# Fitting a minibinder to ribosomal protein uL24

The starting design was a 73-residue minibinder with one short strand and three helices, modelled against large ribosomal subunit protein uL24 from an unclassified Ignavibacteriota bacterium. Every structure and binding outcome here was computed, not measured.

Target sequence: MKLKIKKGDTVQVITGVDKGKEGRVLEIYPSKMKVLVEGVNEKIKHEKPSQQNQQGGRVTKSAPLHYSNVKLIQSK

Starting binder: GHGGEEEDEEYVYLSDRQLRELIRYIINRGMDEGVSPRETFRYVYDLIDMDERELFRIFLEVLREVEEERRRQ

The binder held the target's N-terminal segment between two stretches of backbone. Its Val12 and Leu14 hydrogen-bonded to target Leu3 and Met1, while its Leu47 and Asp49 paired with target Lys4 and Lys2. The first helix lay across target Met33, Tyr67 and Ser68, and Tyr43 on the second helix bonded to the target backbone around Ser68.

## Round 1: Y13W and I48Q

The Y13W/I48Q variant's predicted affinity for the target fell sharply. Binder Tyr13, in the strand, had rested on target Lys2, while loop residue Ile48 only grazed the target's N-terminus. The variant could not be placed reliably, leaving no new contacts to interpret. The starting design remained the reference, the best design so far.

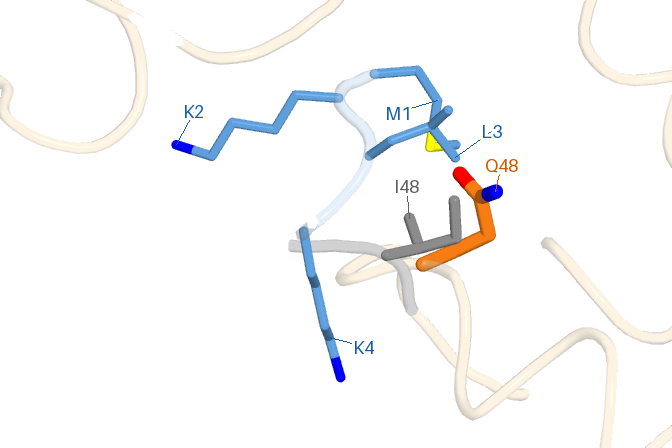
I48Q beside target Met1, Lys2, Leu3 and Lys4, with the old side chain gray, the new one orange and target residues blue. Each close-up shows one of several predicted models, with close polar atoms joined by dashes; some don't hold up in repeat predictions, and the text doesn't count them.

## Round 2: Y45R and D46N

What Y45R and D46N did, basically, was boost predicted binding. In the binder's second helix, position 45 kept its backbone bond to target Lys4. Asp46 had merely brushed that lysine, whereas Asn46 lay against target Lys71 and Leu72 and hydrogen-bonded to the latter's backbone. An amide can donate hydrogen bonds where a carboxylate cannot, which may have helped. Both substitutions entered the reference.

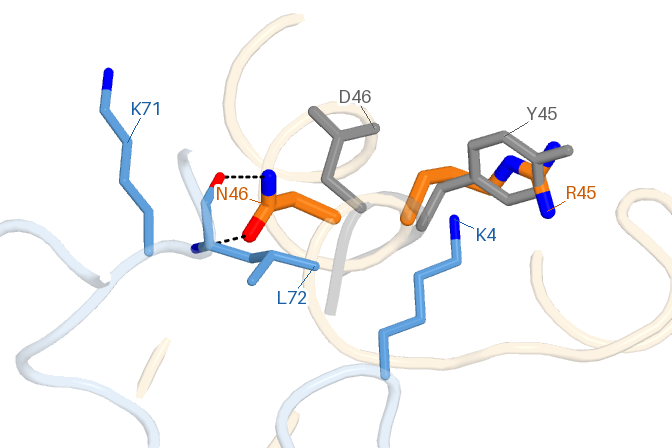
D46N and Y45R with target Lys4, Lys71 and Leu72.

## Round 3: D16E and R45Y

Honestly, the D16E/R45Y mutant looked like a big step backward in the model. The longer Glu16, in the first helix, reached target Met1 more fully, and Tyr45 kept the backbone bond to target Lys4. Elsewhere, binder Gln18 lost a bond to the backbone of target Pro30, possibly part of the cost.

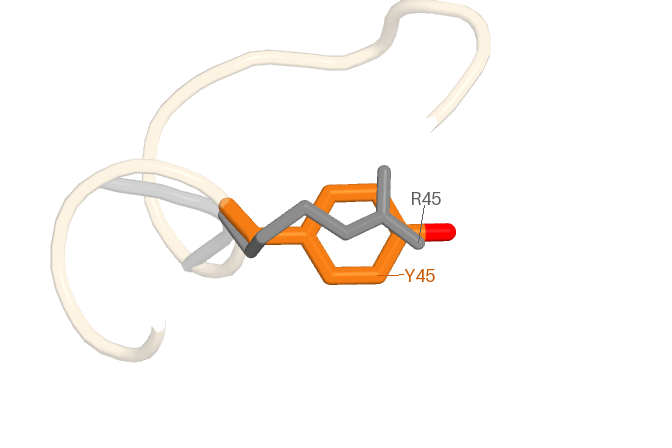
R45Y, with no target residue near enough to draw.

## Round 4: E33N and I48S

Computed affinity dropped steeply for the E33N/I48S variant, and no dependable pose emerged. Binder Glu33, in the first helix, had lacked a steady target partner, and Ile48 had made only glancing contact. Both variants with a polar residue at 48 had now lost their pose, hinting that isoleucine supported the binder's loop.

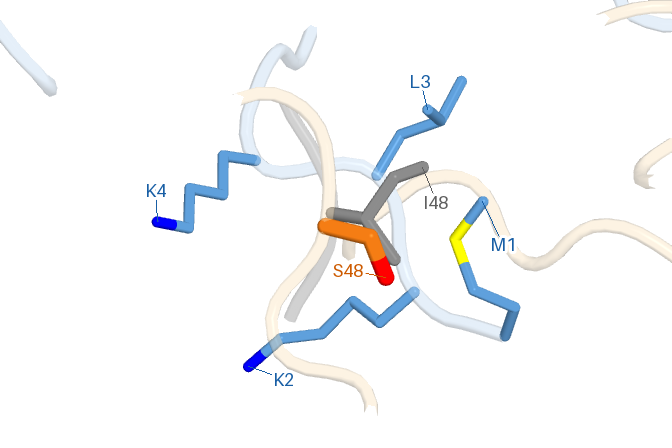
I48S near target Met1, Lys2, Leu3 and Lys4.

## Round 5: L19Y and Y25F

The net effect of L19Y and Y25F was to reduce predicted binding. In the first helix, Tyr19 met target Met1 as leucine had, while position 25, stripped of its hydroxyl, shifted from target His66 to Ser68. Binder Leu22 and Leu47 gained packing, so the contacts offered no clear explanation.

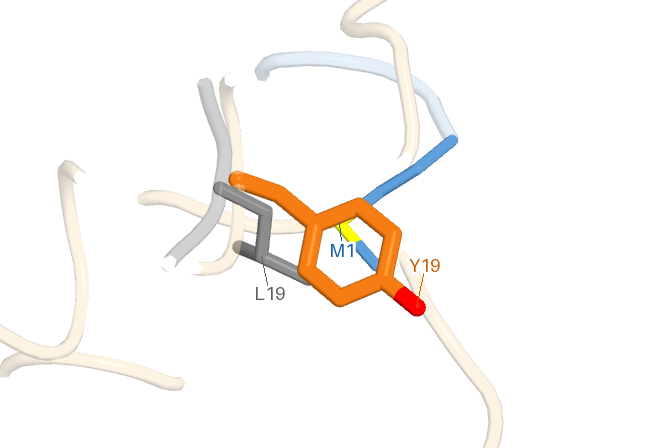
L19Y next to target Met1.

## Round 6: E10L and Y13W

The E10L/Y13W mutant looked like a major setback in the prediction. Binder loop residue Glu10 had skimmed target Lys6, and Tyr13 had covered target Met1 and Lys2. As in the earlier Y13W variant, no trustworthy pose remained. Tryptophan may be too bulky for this strand position, though it was never tried alone.

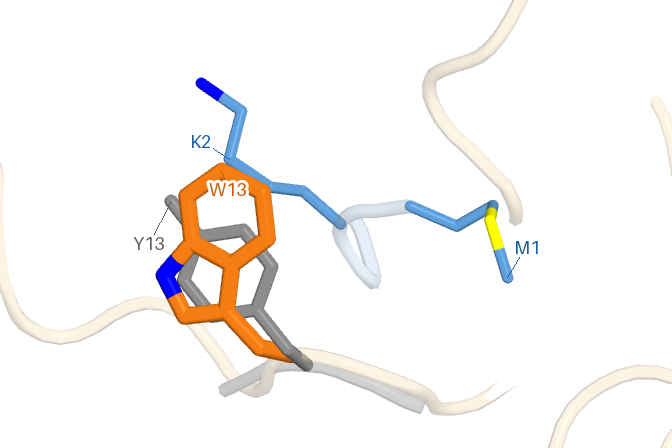
Y13W alongside target Met1 and Lys2.

## Round 7: Y13F and R29Q

The Y13F/R29Q variant's expected affinity decreased greatly. Binder Phe13 kept target Lys2 but let go of Met1. In the first helix, Gln29 still hydrogen-bonded to target Ser68 but lacked arginine's packing against it and Thr15. Binder Gln18 and Leu22 also lost contacts, suggesting that the helix sat less snugly.

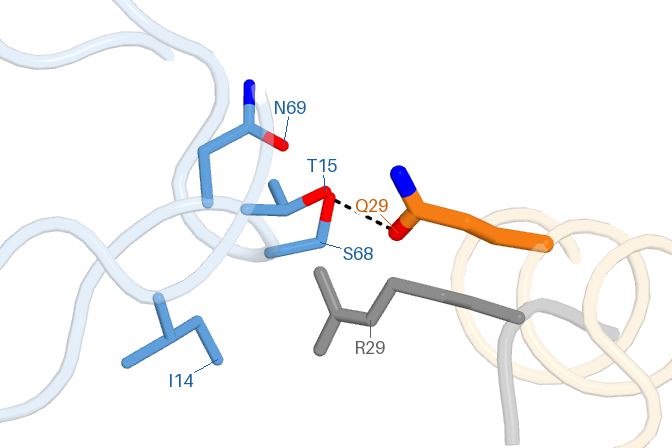
R29Q with target Ile14, Thr15, Ser68 and Asn69.

## Round 8: Y11W and L47I

Together, Y11W and L47I weakened modelled binding. Loop residue Trp11 touched target Lys2 and Lys6 just as tyrosine had. Ile47, at the end of the second helix, kept its backbone pairing and picked up target Ile5, but neighbouring Asn46 slipped off target Lys71. Isoleucine's branch near the backbone might have nudged the helix.

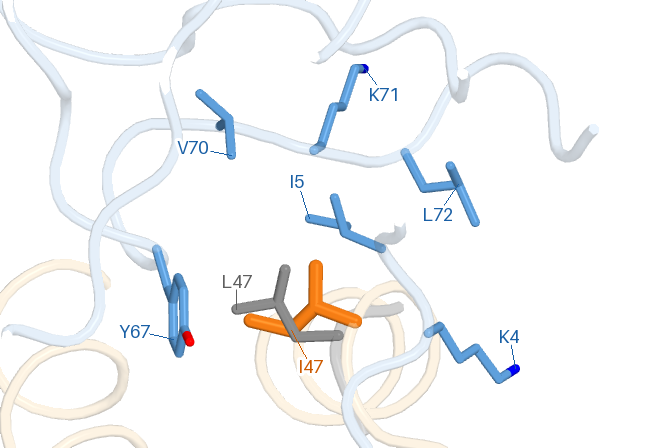
L47I among target residues including Lys4, Ile5 and Lys71.

## Round 9: Y25H and L63R

The Y25H/L63R mutant looked like an improvement in the model, and it became the reference. Binder His25 set a smaller, polar ring against target His66, tyrosine's former partner. Position 63, in the third helix, had no lasting target contact before or after. The contacts did not explain the gain.

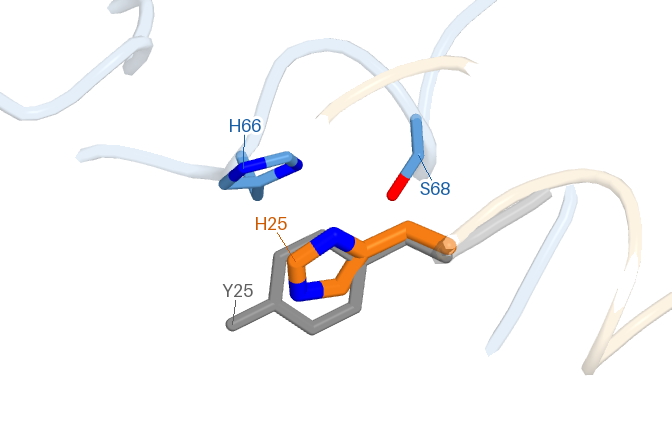
Y25H beside target His66 and Ser68.

## Round 10: G1S and Y43H

The G1S/Y43H variant's predicted affinity increased, and both substitutions were carried forward. Binder position 1 made no steady contact either way. Tyr43 had bonded to the backbones of target Tyr67, Ser68 and Val70; His43 kept only the Val70 bond and nestled against Ile14, Ser68 and Lys71. Binder Arg29 and Glu33 gained hydrogen bonds to target Ser68 and Thr15, respectively, so the smaller ring perhaps let the first helix settle.

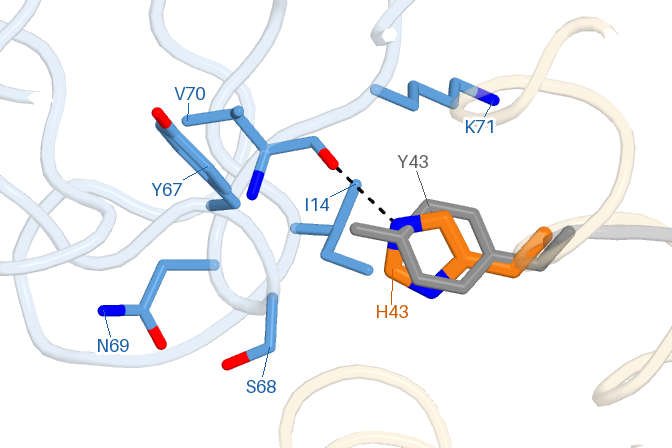
Y43H with target Ile14 and the stretch from Tyr67 to Lys71.

## Round 11: L14I and L47T

What L14I and L47T did was cut predicted binding severely. Both binder positions preserved their backbone pairing, and Ile14 in the strand added packing against target Met1. Thr47, however, lost leucine's contact with target Ile5. A small polar side chain may be a poor match for that greasy neighbour.

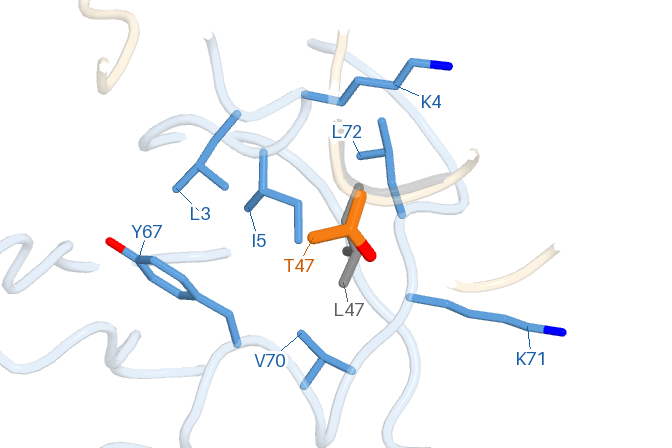
L47T amid target residues including Lys4, Ile5, Tyr67 and Val70.

## Round 12: E33T and L47W

As modelled, the E33T/L47W mutant looked like a long step backward. Binder Thr33 lost glutamate's bond to target Thr15. Trp47 spread over target Leu3, Ile5, Tyr67 and Val70, bonding to the last two's backbones. But binder Leu22 and Arg29 gave up contacts with target Ser68, and binder Arg45 approached the similarly charged target Lys4. The large ring may have shifted the surrounding interface.

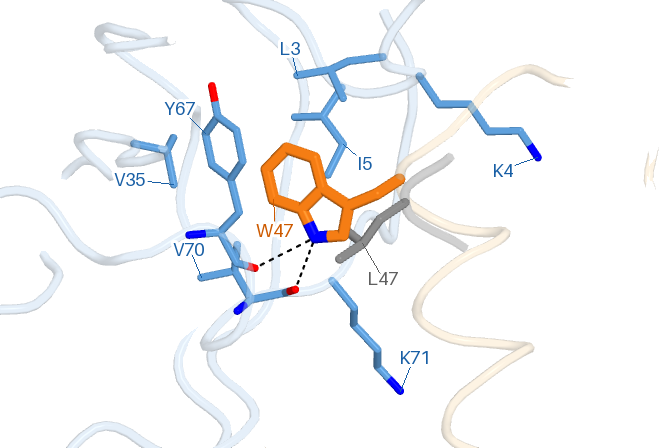
L47W with target residues including Leu3, Ile5, Tyr67 and Val70.

## Round 13: V12Y and L22T

Predicted affinity was much lower for the V12Y/L22T variant. Binder Tyr12 retained the strand's backbone bond to target Leu3 and still touched Ile28 and Pro30, but no longer packed against Leu3. Thr22, in the first helix, kept target Tyr67 and lost Ser68. Either site could plausibly prefer its original aliphatic side chain.

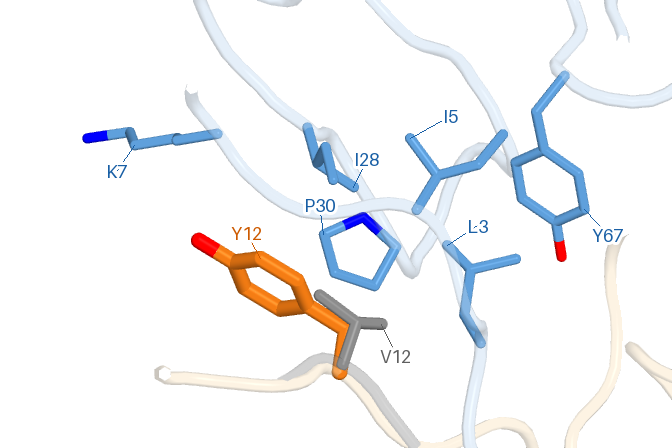
V12Y facing target residues including Leu3, Ile28 and Pro30.

## Round 14: E21M and N46I

Basically, E21M and N46I reduced computed binding by a wide margin. Met21, in the first helix, leaned on target Met33 as glutamate had. Binder Ile46 kept target Lys71 but lost Leu72, including the hydrogen bond, which a hydrocarbon side chain cannot make. Binder His43 also lost its bond to target Val70, and binder Leu22 left target Ser68. This fitted an anchoring role for Asn46.

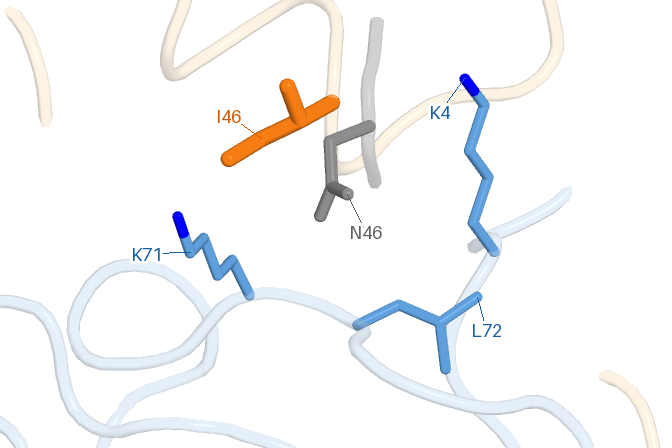
N46I near target Lys4, Lys71 and Leu72.

## Round 15: R29S and L47V

Honestly, the R29S/L47V mutant looked like a wash in the prediction, and the reference stood. Binder Val47 preserved the backbone bond to target Lys4 and the packing against Ile5. Binder Ser29 abandoned arginine's bonds to target Ser68 and Asn69, and binder Glu33 released target Thr15. Those polar links may have been worth little, unless valine compensated.

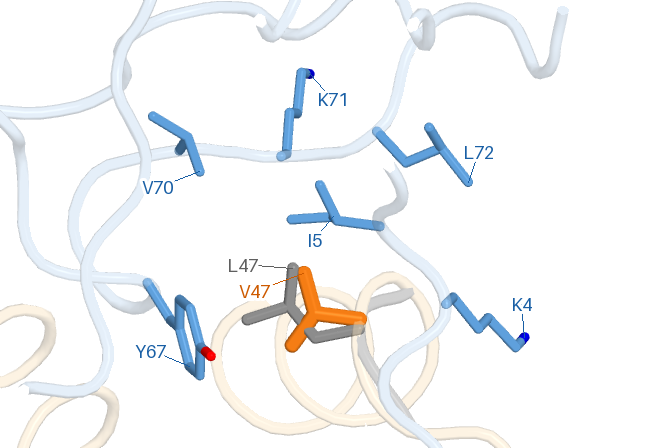
L47V surrounded by target residues including Lys4, Ile5 and Val70.

## Round 16: H43Y and R45Y

The H43Y/R45Y variant's modelled affinity decreased. Binder Tyr43 recovered its bonds to the backbones of target Tyr67 and Ser68, and Tyr45 held the usual backbone bond to target Lys4. Binder His25 gained a bond to target Ser68, while Glu33 lost its own to target Thr15. Extra hydrogen bonds were apparently not enough, though neither tyrosine could be singled out.

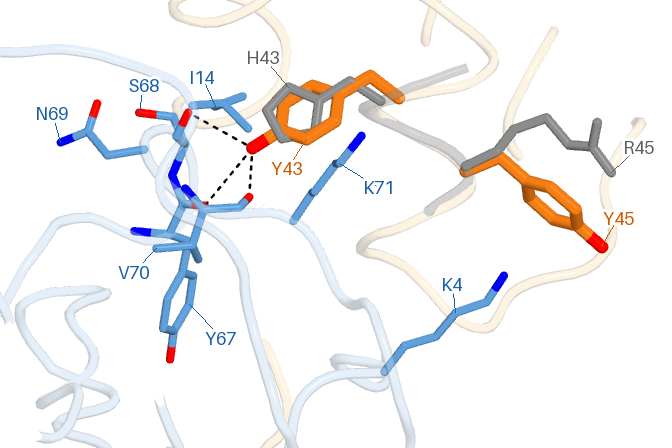
H43Y and R45Y with target residues including Lys4, Tyr67, Ser68 and Val70.

## Round 17: H25Y and R29L

What H25Y and R29L did was leave predicted binding about where it was, so neither was kept. Binder Tyr25 sat on target His66 as histidine had. Binder Leu29 still touched target Thr15 but could not replace arginine's bonds to Ser68 and Asn69, again suggesting that they were dispensable.

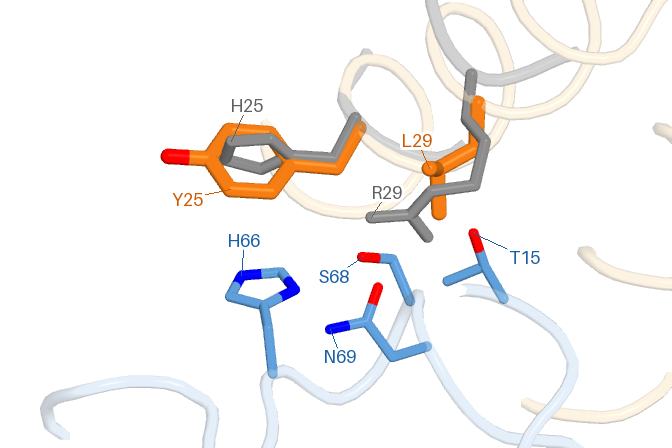
R29L and H25Y beside target Thr15, His66, Ser68 and Asn69.

## Round 18: L47Y and I48M

The L47Y/I48M mutant looked like a substantial loss in the model. Binder Tyr47 reached target Tyr67 and Ser68 and bonded to the backbones of Tyr67 and Val70, while binder Met48 pressed against the target's N-terminus. Meanwhile, binder Arg29 and His43 lost contacts with target Ser68, and Glu33 with target Thr15. As with tryptophan, an aromatic ring at 47 may have displaced its neighbours.

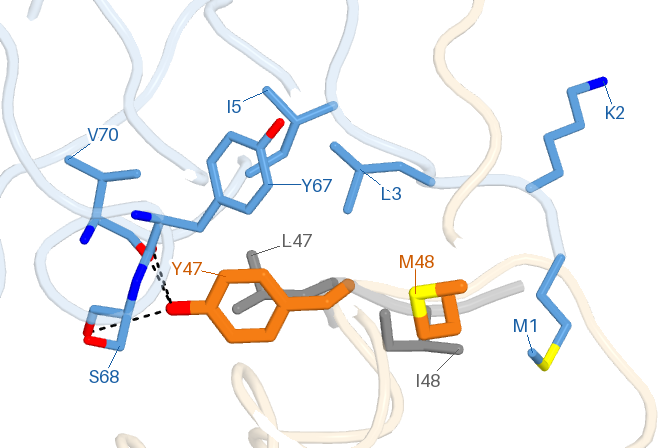
L47Y and I48M with target residues including Met1, Ile5, Tyr67 and Val70.

## Round 19: L22F and E33L

The L22F/E33L variant's predicted affinity fell heavily. Binder Phe22 kept target Tyr67 but traded Ser68 for Met33 and His66. Binder Leu33 lost the link to target Thr15, while His25 gained one to target Ser68. The Thr15 bond had vanished without net cost in round 15, so crowding at 22 seemed the likelier cause.

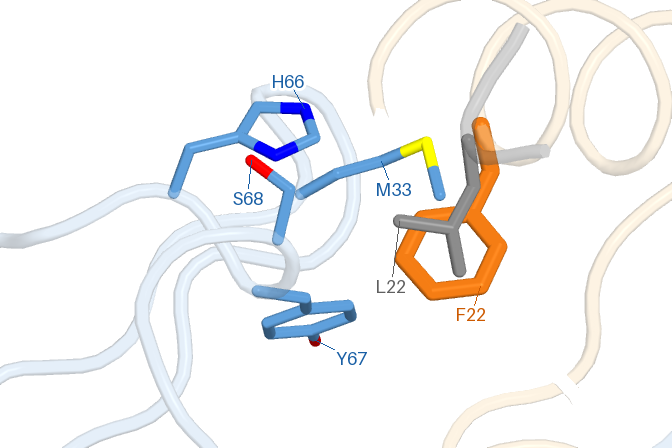
L22F against target Met33, His66, Tyr67 and Ser68.

## What this target wants from a binder

The best design came from round 10. It carried G1S, Y25H, Y43H, Y45R, D46N and L63R, had a confidently modelled interface, and was predicted to bind far better than the start.

Final binder: SHGGEEEDEEYVYLSDRQLRELIRHIINRGMDEGVSPRETFRHVRNLIDMDERELFRIFLEVRREVEEERRRQ

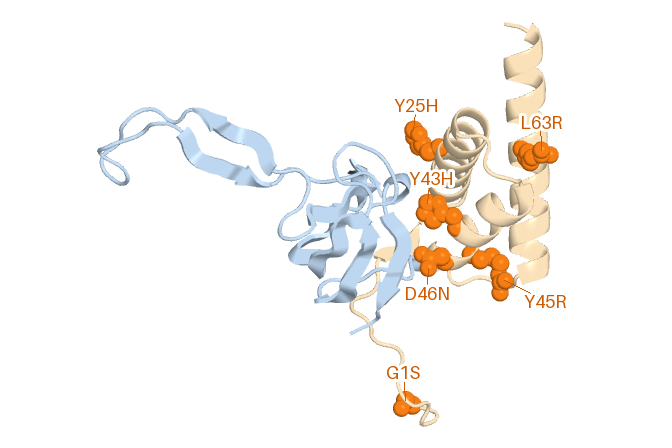
The final complex, with the target pale blue, the binder pale orange and side chains that differ from the start as orange spheres.

Substitutions always came in pairs, so preferences at single positions remain inferences. The predictions favored keeping the backbone pairing between binder positions 12, 14, 47 and 49 and target Met1 through Lys4, with binder Tyr13 and a salt bridge from Asp49 both engaging target Lys2. Around that frame they favored aliphatic binder side chains: valine at 12, leucine at 22, leucine or valine at 47, and isoleucine at 48.

Along target His66 through Leu72, the favored binder offered histidines at 25 and 43 and an asparagine at 46 that could bond to the backbone, with arginine beside it at 45. Position 29 seemed more flexible, since variants with serine or leucine held level, although the one with glutamine fared badly.

The predictions went against variants with tryptophan or phenylalanine at 13, polar residues at 48, aromatics at 12, 22 or 47, and threonine or isoleucine at 47. Above all, they discouraged adding bulk that won contacts in one spot while loosening the interface around it.